Researcher: The target is the PTS system IIA component, Fru family, from Calditrichota.

Target sequence, possibly a single domain: MQLTDLLTEKHILIPLKCKTRDECIKELIGAIEKEGLIADPAKAFEAILEREKLMTTGVGNGIAIPHCKHSSCPNFAVAMGVHPEGVDFDSIDKKKVHLVFLLVGPENNPSLHIKLLSRISRLMSNEELREQLMECSSPEEAHELLKEEESYYFELE

Starting minibinder: MKRRIRRRLRRMRRRLKRKIKNNLFDIKIIMIIMLDFEQLEKNKGVSEEELEKAMKQIEEAFDELEER

The predicted pose of the binder on its target:
């Protein structure tokens, strides 16, 4: 299963309209909710905030990966958004976050959670890709960039 | 079974500490994944088989990081 199979054009928000971390998480949950993939969006939001309290997912390079494992999220789903001006996620490098990925899914498959988080991280370690995503004018453009990069570094078998 | 997993986690933390100066972004991702795994390991709702599969994924991610 590829990351870009879950992170569809409908789950990509350009631009994010949020002003705060919590608003950005809600905005991204909304994109997944519209596809019927979250059983209880309020509980998913609470779970994500509880996870953020343990350790920020603002991991540096303008990236944050808010996520949760919760029974209200019986299906794996990924969303992302581009925030041109940046939002405060209390990142480890003290910089604002411009690219936010949301990952939700069930508690009973932690290996897939890890695989998806690692895949996002690997893709986002590419500075050129981050810069290209910041310049995208549409979700379709961003999806194609991510799909091409994922297929280039990771092969399906 | 869980004692073996905790020993592997401790070894991973020592490897991570030695790498922290090289790439904070990738190291932070591994730290996030390890924290998430530790929370799951405390919950009894996940089978030992799934915990082992998850631990192998963490080890593979860190091995890949070391090769870069």

Modeller: All structures and changes in binding here are computed predictions, unconfirmed by measurement.

Researcher: The first round pairs Ala54→Leu with Arg68→Lys. The binder's Ala54, in helix 3, rests on the target's Pro110, and its Arg68 lies near the target's like-charged Arg122. What happens?

Modeller: The pair is predicted to diminish binding sharply, and the variant cannot be placed reliably. Leucine may crowd Pro110, while lysine keeps the positive charge, but their effects can't be separated here.

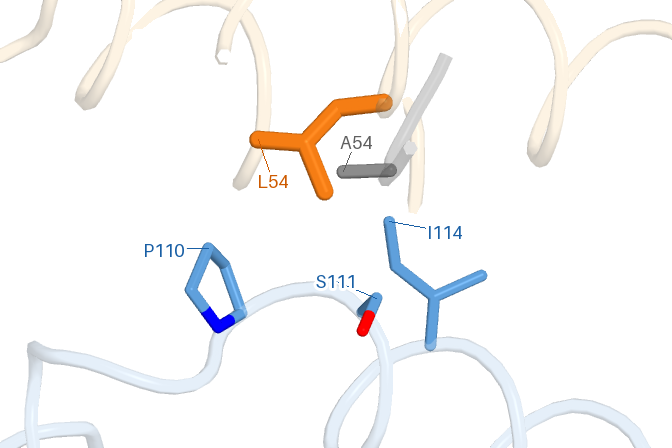
Ala54→Leu near the target's Pro110, Ser111 and Ile114, with the old side chain gray, the new one orange and target residues blue. Each close-up shows one of several predicted models, with close polar atoms joined by dashes; only those that persist from model to model count as bonds in the text.

Researcher: What about Ala54→Leu with Leu40→Ala? The binder's Leu40, in helix 2, also touches the target's Pro110.

Modeller: The modelled interaction gets far weaker, with no dependable pose. Bulk added at one position apparently doesn't make up for bulk removed at the other.

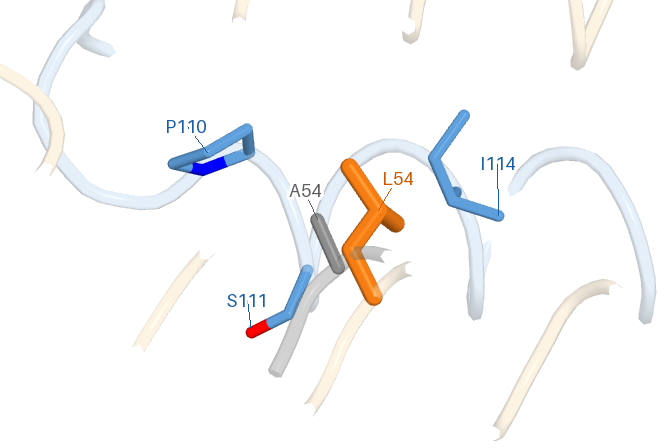
Ala54→Leu beside the target's Pro110, Ser111 and Ile114.

Researcher: Next come Lys28→Val and Asp36→Gln, in helix 2. Lys28 lies against the target's Met55, Val59 and Ile92. Asp36 forms a salt bridge with the target's Arg51 and a hydrogen bond to its His67.

Modeller: This is expected to be a much weaker binder, and its placement is uncertain. Glutamine cannot form the salt bridge and valine has less reach than lysine, so either could contribute.

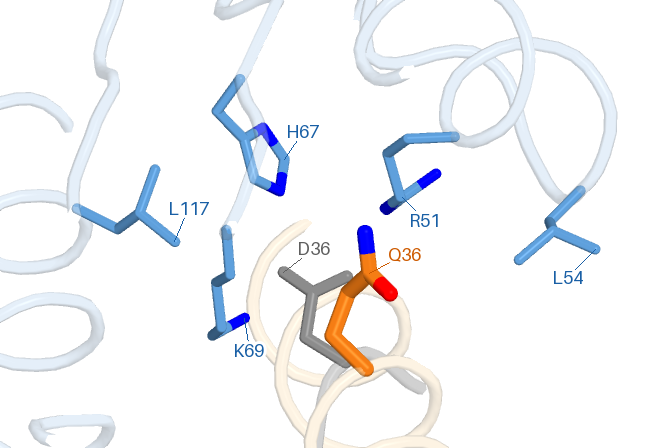
Asp36→Gln, laid onto the parent's pose, near the target's Arg51, His67 and Lys69.

Researcher: And Phe25→Trp with Glu64→Leu? Phe25, in helix 2, nestles among target residues including Val59, Ile63, Ser121 and Met124. Glu64, in helix 3, pairs with the target's Arg122.

Modeller: Together they are expected to hurt, and no clear pose emerges. Tryptophan may be too large for that site, and leucine gives up a salt bridge.

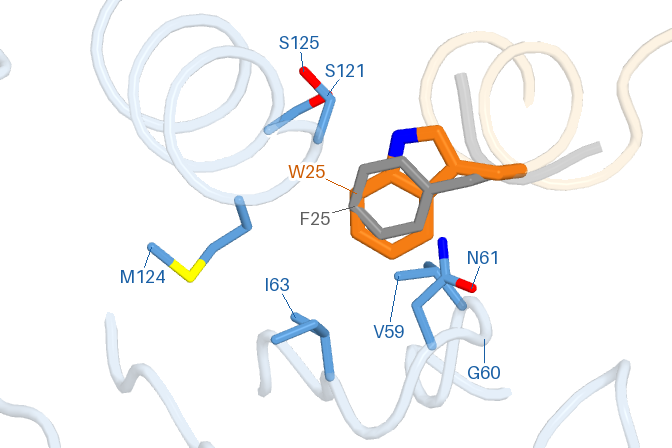
Phe25→Trp among the target's Val59, Ile63, Ser121 and Met124.

Researcher: How does Ala54→Glu fare alone, where alanine meets the target's Pro110?

Modeller: It is predicted to diminish binding. The new contacts are uncertain, but a longer, charged side chain probably fits poorly against the nonpolar proline ring.

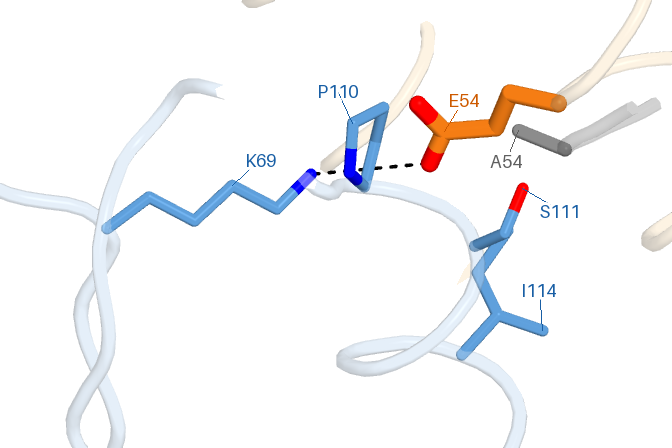
Ala54→Glu near the target's Pro110, Ser111 and Ile114.

Researcher: Take Lys28→Arg, replacing the lysine on the target's Met55, Val59 and Ile92.

Modeller: Predicted binding is about the same, so the parent stays. Arginine keeps Val59 and Ile92, loses Met55 and hydrogen-bonds to the backbone of Val59. Another long side chain with a polar tip seems to be an even trade.

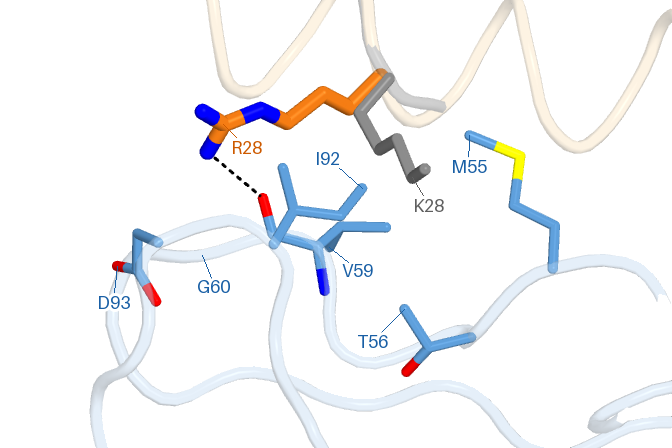
Lys28→Arg beside the target's Met55, Val59 and Ile92.

Researcher: What of Ile29→Gln and Ile32→Met, in helix 2? Both isoleucines touch the target's Val59, with Ile29 also on its Ser121 and Ile32 on its Thr57.

Modeller: The modelled interface deteriorates, leaving the pose in doubt. Compact nonpolar side chains may cover Val59 better than a polar glutamine or a flexible methionine, though neither edit is isolated.

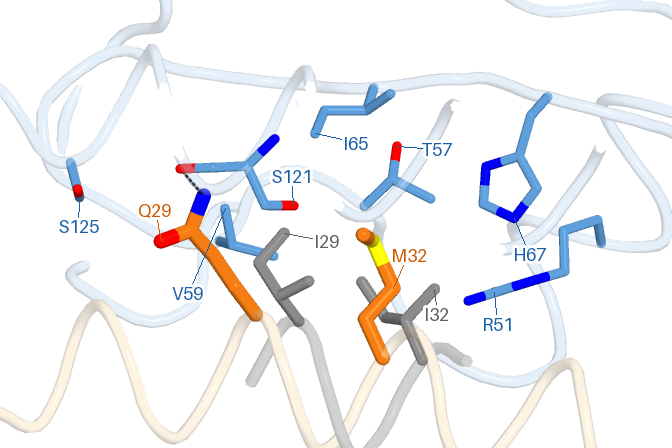
Ile29→Gln and Ile32→Met near the target's Thr57, Val59 and Ser121.

Researcher: Now Lys28→Leu with Arg68→Tyr, changing the lysine on the target's Met55, Val59 and Ile92 and the arginine near its Arg122.

Modeller: This is expected to be a weaker binder, without a trustworthy pose. Removing a possible repulsion isn't enough in this pairing. Position 28 may prefer a polar tip, or tyrosine may bring its own cost.

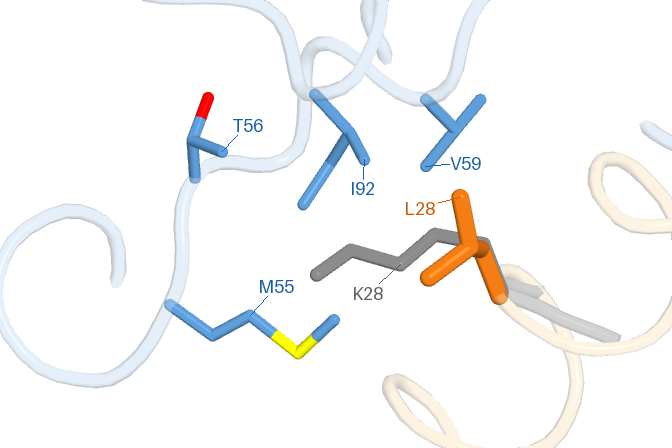
Lys28→Leu near the target's Met55, Val59 and Ile92.

Researcher: What does Asp36→Ser do? That is the aspartate bonded to the target's Arg51 and His67.

Modeller: It is expected to hurt badly, and the binder has no well-defined placement. Serine is short and neutral. Glutamine also removed the charge, so I infer that this basic patch wants a carboxylate.

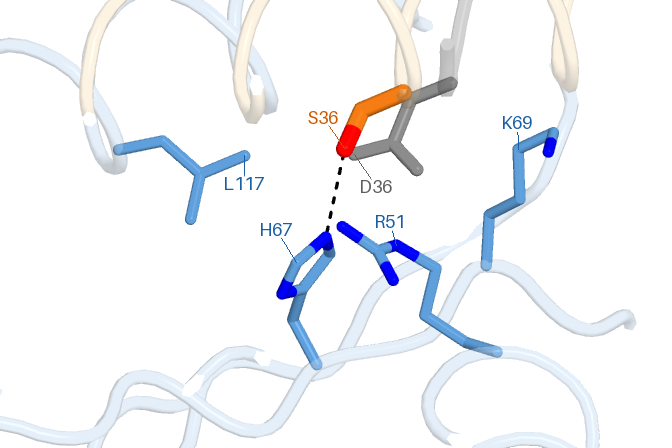
Asp36→Ser near the target's Arg51, His67 and Lys69.

Researcher: And Ala54→Leu by itself, at the contact with the target's Pro110?

Modeller: The modelled interaction gets weaker, though less so than when Arg68→Lys or Leu40→Ala accompanied it. The pose is again unresolved. Leucine and glutamate differ in chemistry but both exceed alanine in size, which suggests limited room.

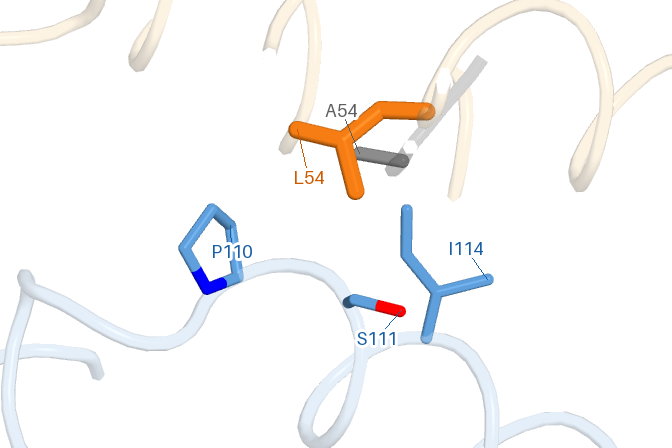
Ala54→Leu next to the target's Pro110, Ser111 and Ile114.

Researcher: This round combines Ile32→Leu and Ile33→Asp, in helix 2. Ile32 meets the target's Thr57 and Val59, and Ile33 its Ile114 and Leu117.

Modeller: The pair is predicted to diminish binding greatly, with no reliable structure for the complex. Burying a charge against those nonpolar residues is the likelier problem, but leucine's different shape could matter too.

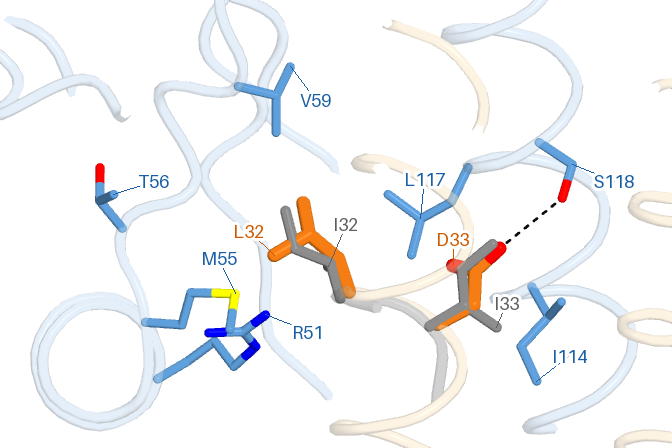
Ile32→Leu and Ile33→Asp near the target's Val59, Ile114 and Leu117.

Researcher: What about Leu40→Phe? The leucine touches the target's Pro110.

Modeller: It is predicted to boost binding greatly, and this design becomes the parent. Phenylalanine keeps Pro110 and reaches the target's Lys69, Glu107, Asn109 and His113. The broad ring probably fills space that leucine left open. Nearby, the binder's Asp36 settles against the target's His67, while its Gln39 leaves the target's Leu54.

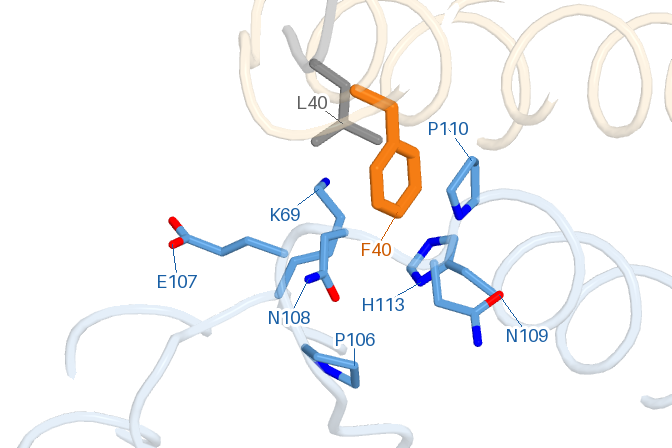
Leu40→Phe among the target's Lys69, Glu107, Asn109, Pro110 and His113.

Researcher: From that parent, how does Phe40→Asn fare, replacing the ring between the target's Lys69, Pro110 and His113?

Modeller: The modelled interface deteriorates severely. Asparagine retains only Lys69 and Pro110. The binder's Asp36 also loses the salt bridge to Lys69 and hydrogen bond to His113 that it has in the parent. The ring may therefore both fill the site and steady the neighbouring polar contacts.

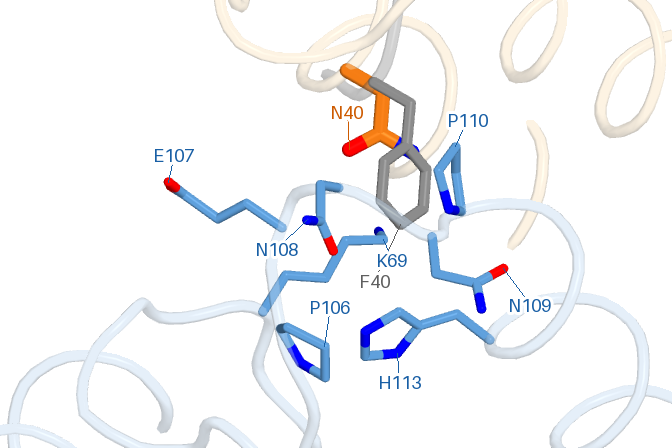
Phe40→Asn near the target's Lys69, Pro110 and His113.

Researcher: Consider Phe37→Ile with Gln57→Tyr. Phe37, in helix 2, grazes the target's Ile114. Gln57, in helix 3, rests on the target's Ser111 and hydrogen-bonds to its backbone.

Modeller: The combination is expected to hurt. Isoleucine sits against Ile114, and tyrosine trades Ser111 for the target's Ile114, Lys115 and Ser118. The binder's Ile58 comes away from Ile114. The added contacts apparently don't repay the rearrangement.

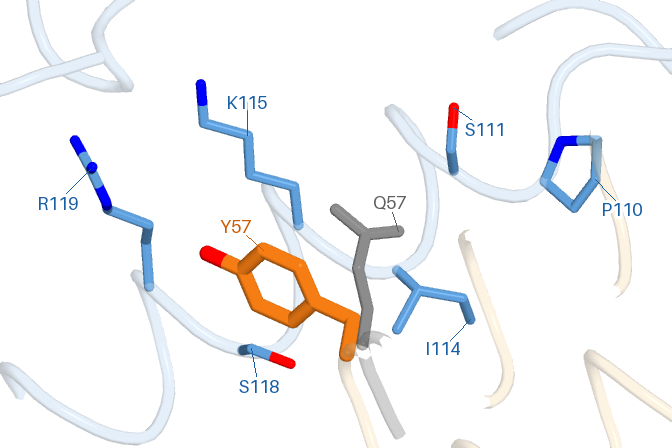
Gln57→Tyr near the target's Ser111, Ile114, Lys115 and Ser118.

Researcher: And Phe37→Ile alone, given that light contact with the target's Ile114?

Modeller: This too is expected to be a weaker binder, so tyrosine isn't needed for a loss. Isoleucine makes fuller contact with Ile114, but the binder's Gln57 and Ile58 lose packing against the target. Perhaps the phenylalanine helps position helix 3.

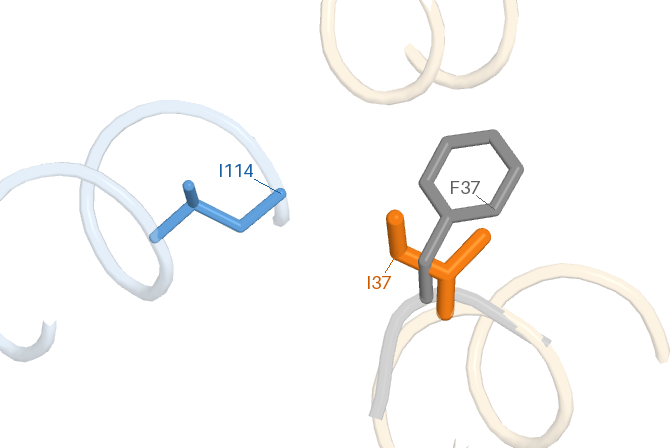
Phe37→Ile beside the target's Ile114.

Researcher: In the loop after helix 2, the binder's Asn43 hydrogen-bonds to the backbone of the target's Glu107. What does Asn43→Tyr do?

Modeller: The modelled interaction gets weaker. Tyrosine lies against Glu107 without making that bond, which suggests the small amide's bond is worth more than the ring's surface.

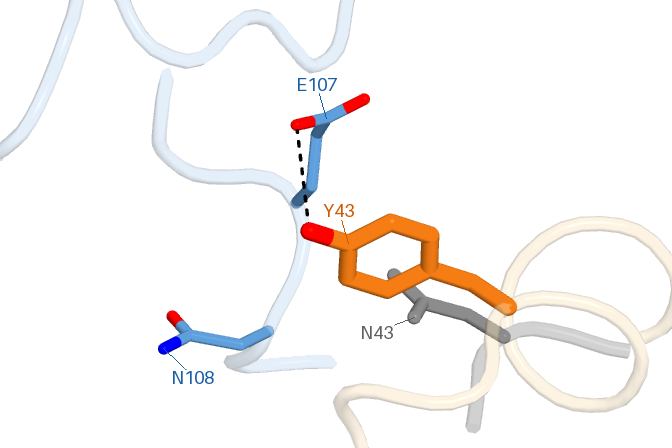
Asn43→Tyr near the target's Glu107 and Asn108.

Researcher: What about Val46→Ile in the same loop? The valine touches the target's Asn108 and Pro110.

Modeller: Predicted binding hardly moves, and the edit isn't kept. Isoleucine touches the same residues, so its extra carbon seems to add little.

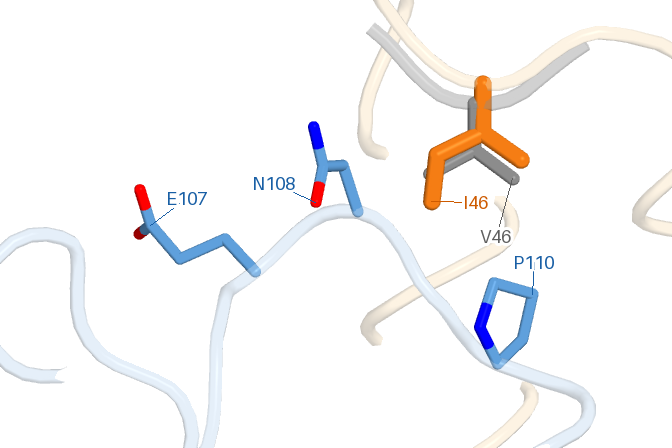
Val46→Ile beside the target's Asn108 and Pro110.

Researcher: And Glu50→Asp, in helix 3, where the glutamate lies against the target's Pro110?

Modeller: It is expected to make no real difference, so the parent stands. Aspartate keeps that contact, and the binder's Gln57 gains a hydrogen bond to the target's Ser111. Either acid appears to fit.

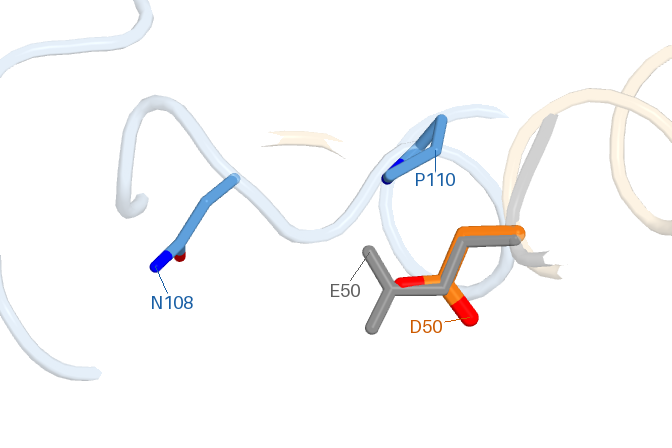
Glu50→Asp near the target's Asn108 and Pro110.

Researcher: Then there is Lys28→Gln with Ile58→Ala. Lys28 now touches the target's Met55, Thr56, Val59 and Ile92, and Ile58, in helix 3, touches its Ile114.

Modeller: The modelled interface improves, and both edits are carried forward. Glutamine keeps Val59 and Ile92 and hydrogen-bonds to the backbone of Thr56, while alanine only brushes Ile114. The binder's Ala54 and Gln57 gain contacts with the target's Ser111 and Lys115, respectively, although Gln57 loses its backbone bond to Ser111 and Ile33 leaves the target's Leu117. The new bond may help, or alanine may let helix 3 settle differently. Neither edit can be credited alone.

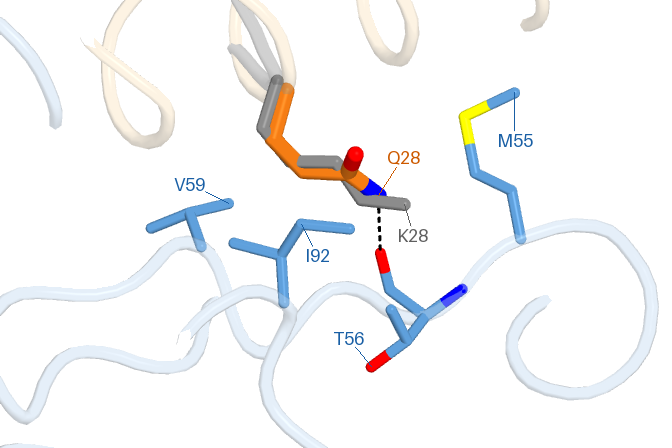
Lys28→Gln beside the target's Thr56, Val59 and Ile92.

Researcher: Which design is best overall?

Modeller: The one carrying Leu40→Phe, Lys28→Gln and Ile58→Ala. It is expected to be a far stronger binder than the start, and its interface is predicted with confidence.

Final sequence: MKRRIRRRLRRMRRRLKRKIKNNLFDIQIIMIIMLDFEQFEKNKGVSEEELEKAMKQAEEAFDELEER

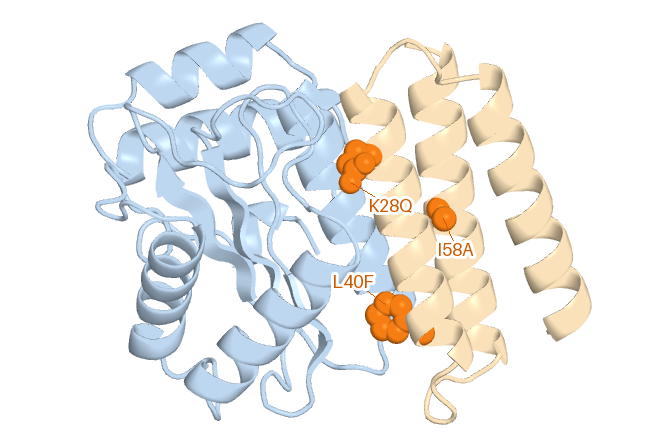
The whole final complex, with the target pale blue, the binder pale orange and side chains that differ from the start as orange spheres.

Researcher: So what does this target want from a binder?

Modeller: The predictions favor an interface carried mainly by helix 2. The clearest preferences are phenylalanine at binder position 40, against the target's Lys69, Pro110 and His113, and aspartate at 36, bonded to its Arg51, His67, Lys69 and His113.

They also favor keeping the binder's Phe25, Ile29, Ile32 and Ile33 as a nonpolar face over the target's Val59, Thr57 and Ile114, and its Glu64 opposite the target's Arg122, though these were changed only in pairs. Binder position 28 seems suited to a fairly long side chain with a polar tip. Phe37 is preferred to isoleucine, Asn43 supplies a hydrogen bond to the target's backbone, and position 54 should stay small. Positions 46 and 50 tolerate conservative swaps, and 58 accepts alanine alongside Gln28.

The predictions argue against removing the charge at 36, putting a small polar residue at 40, enlarging 54 or trading the bond at 43 for bulk, and probably against burying a charge at 33.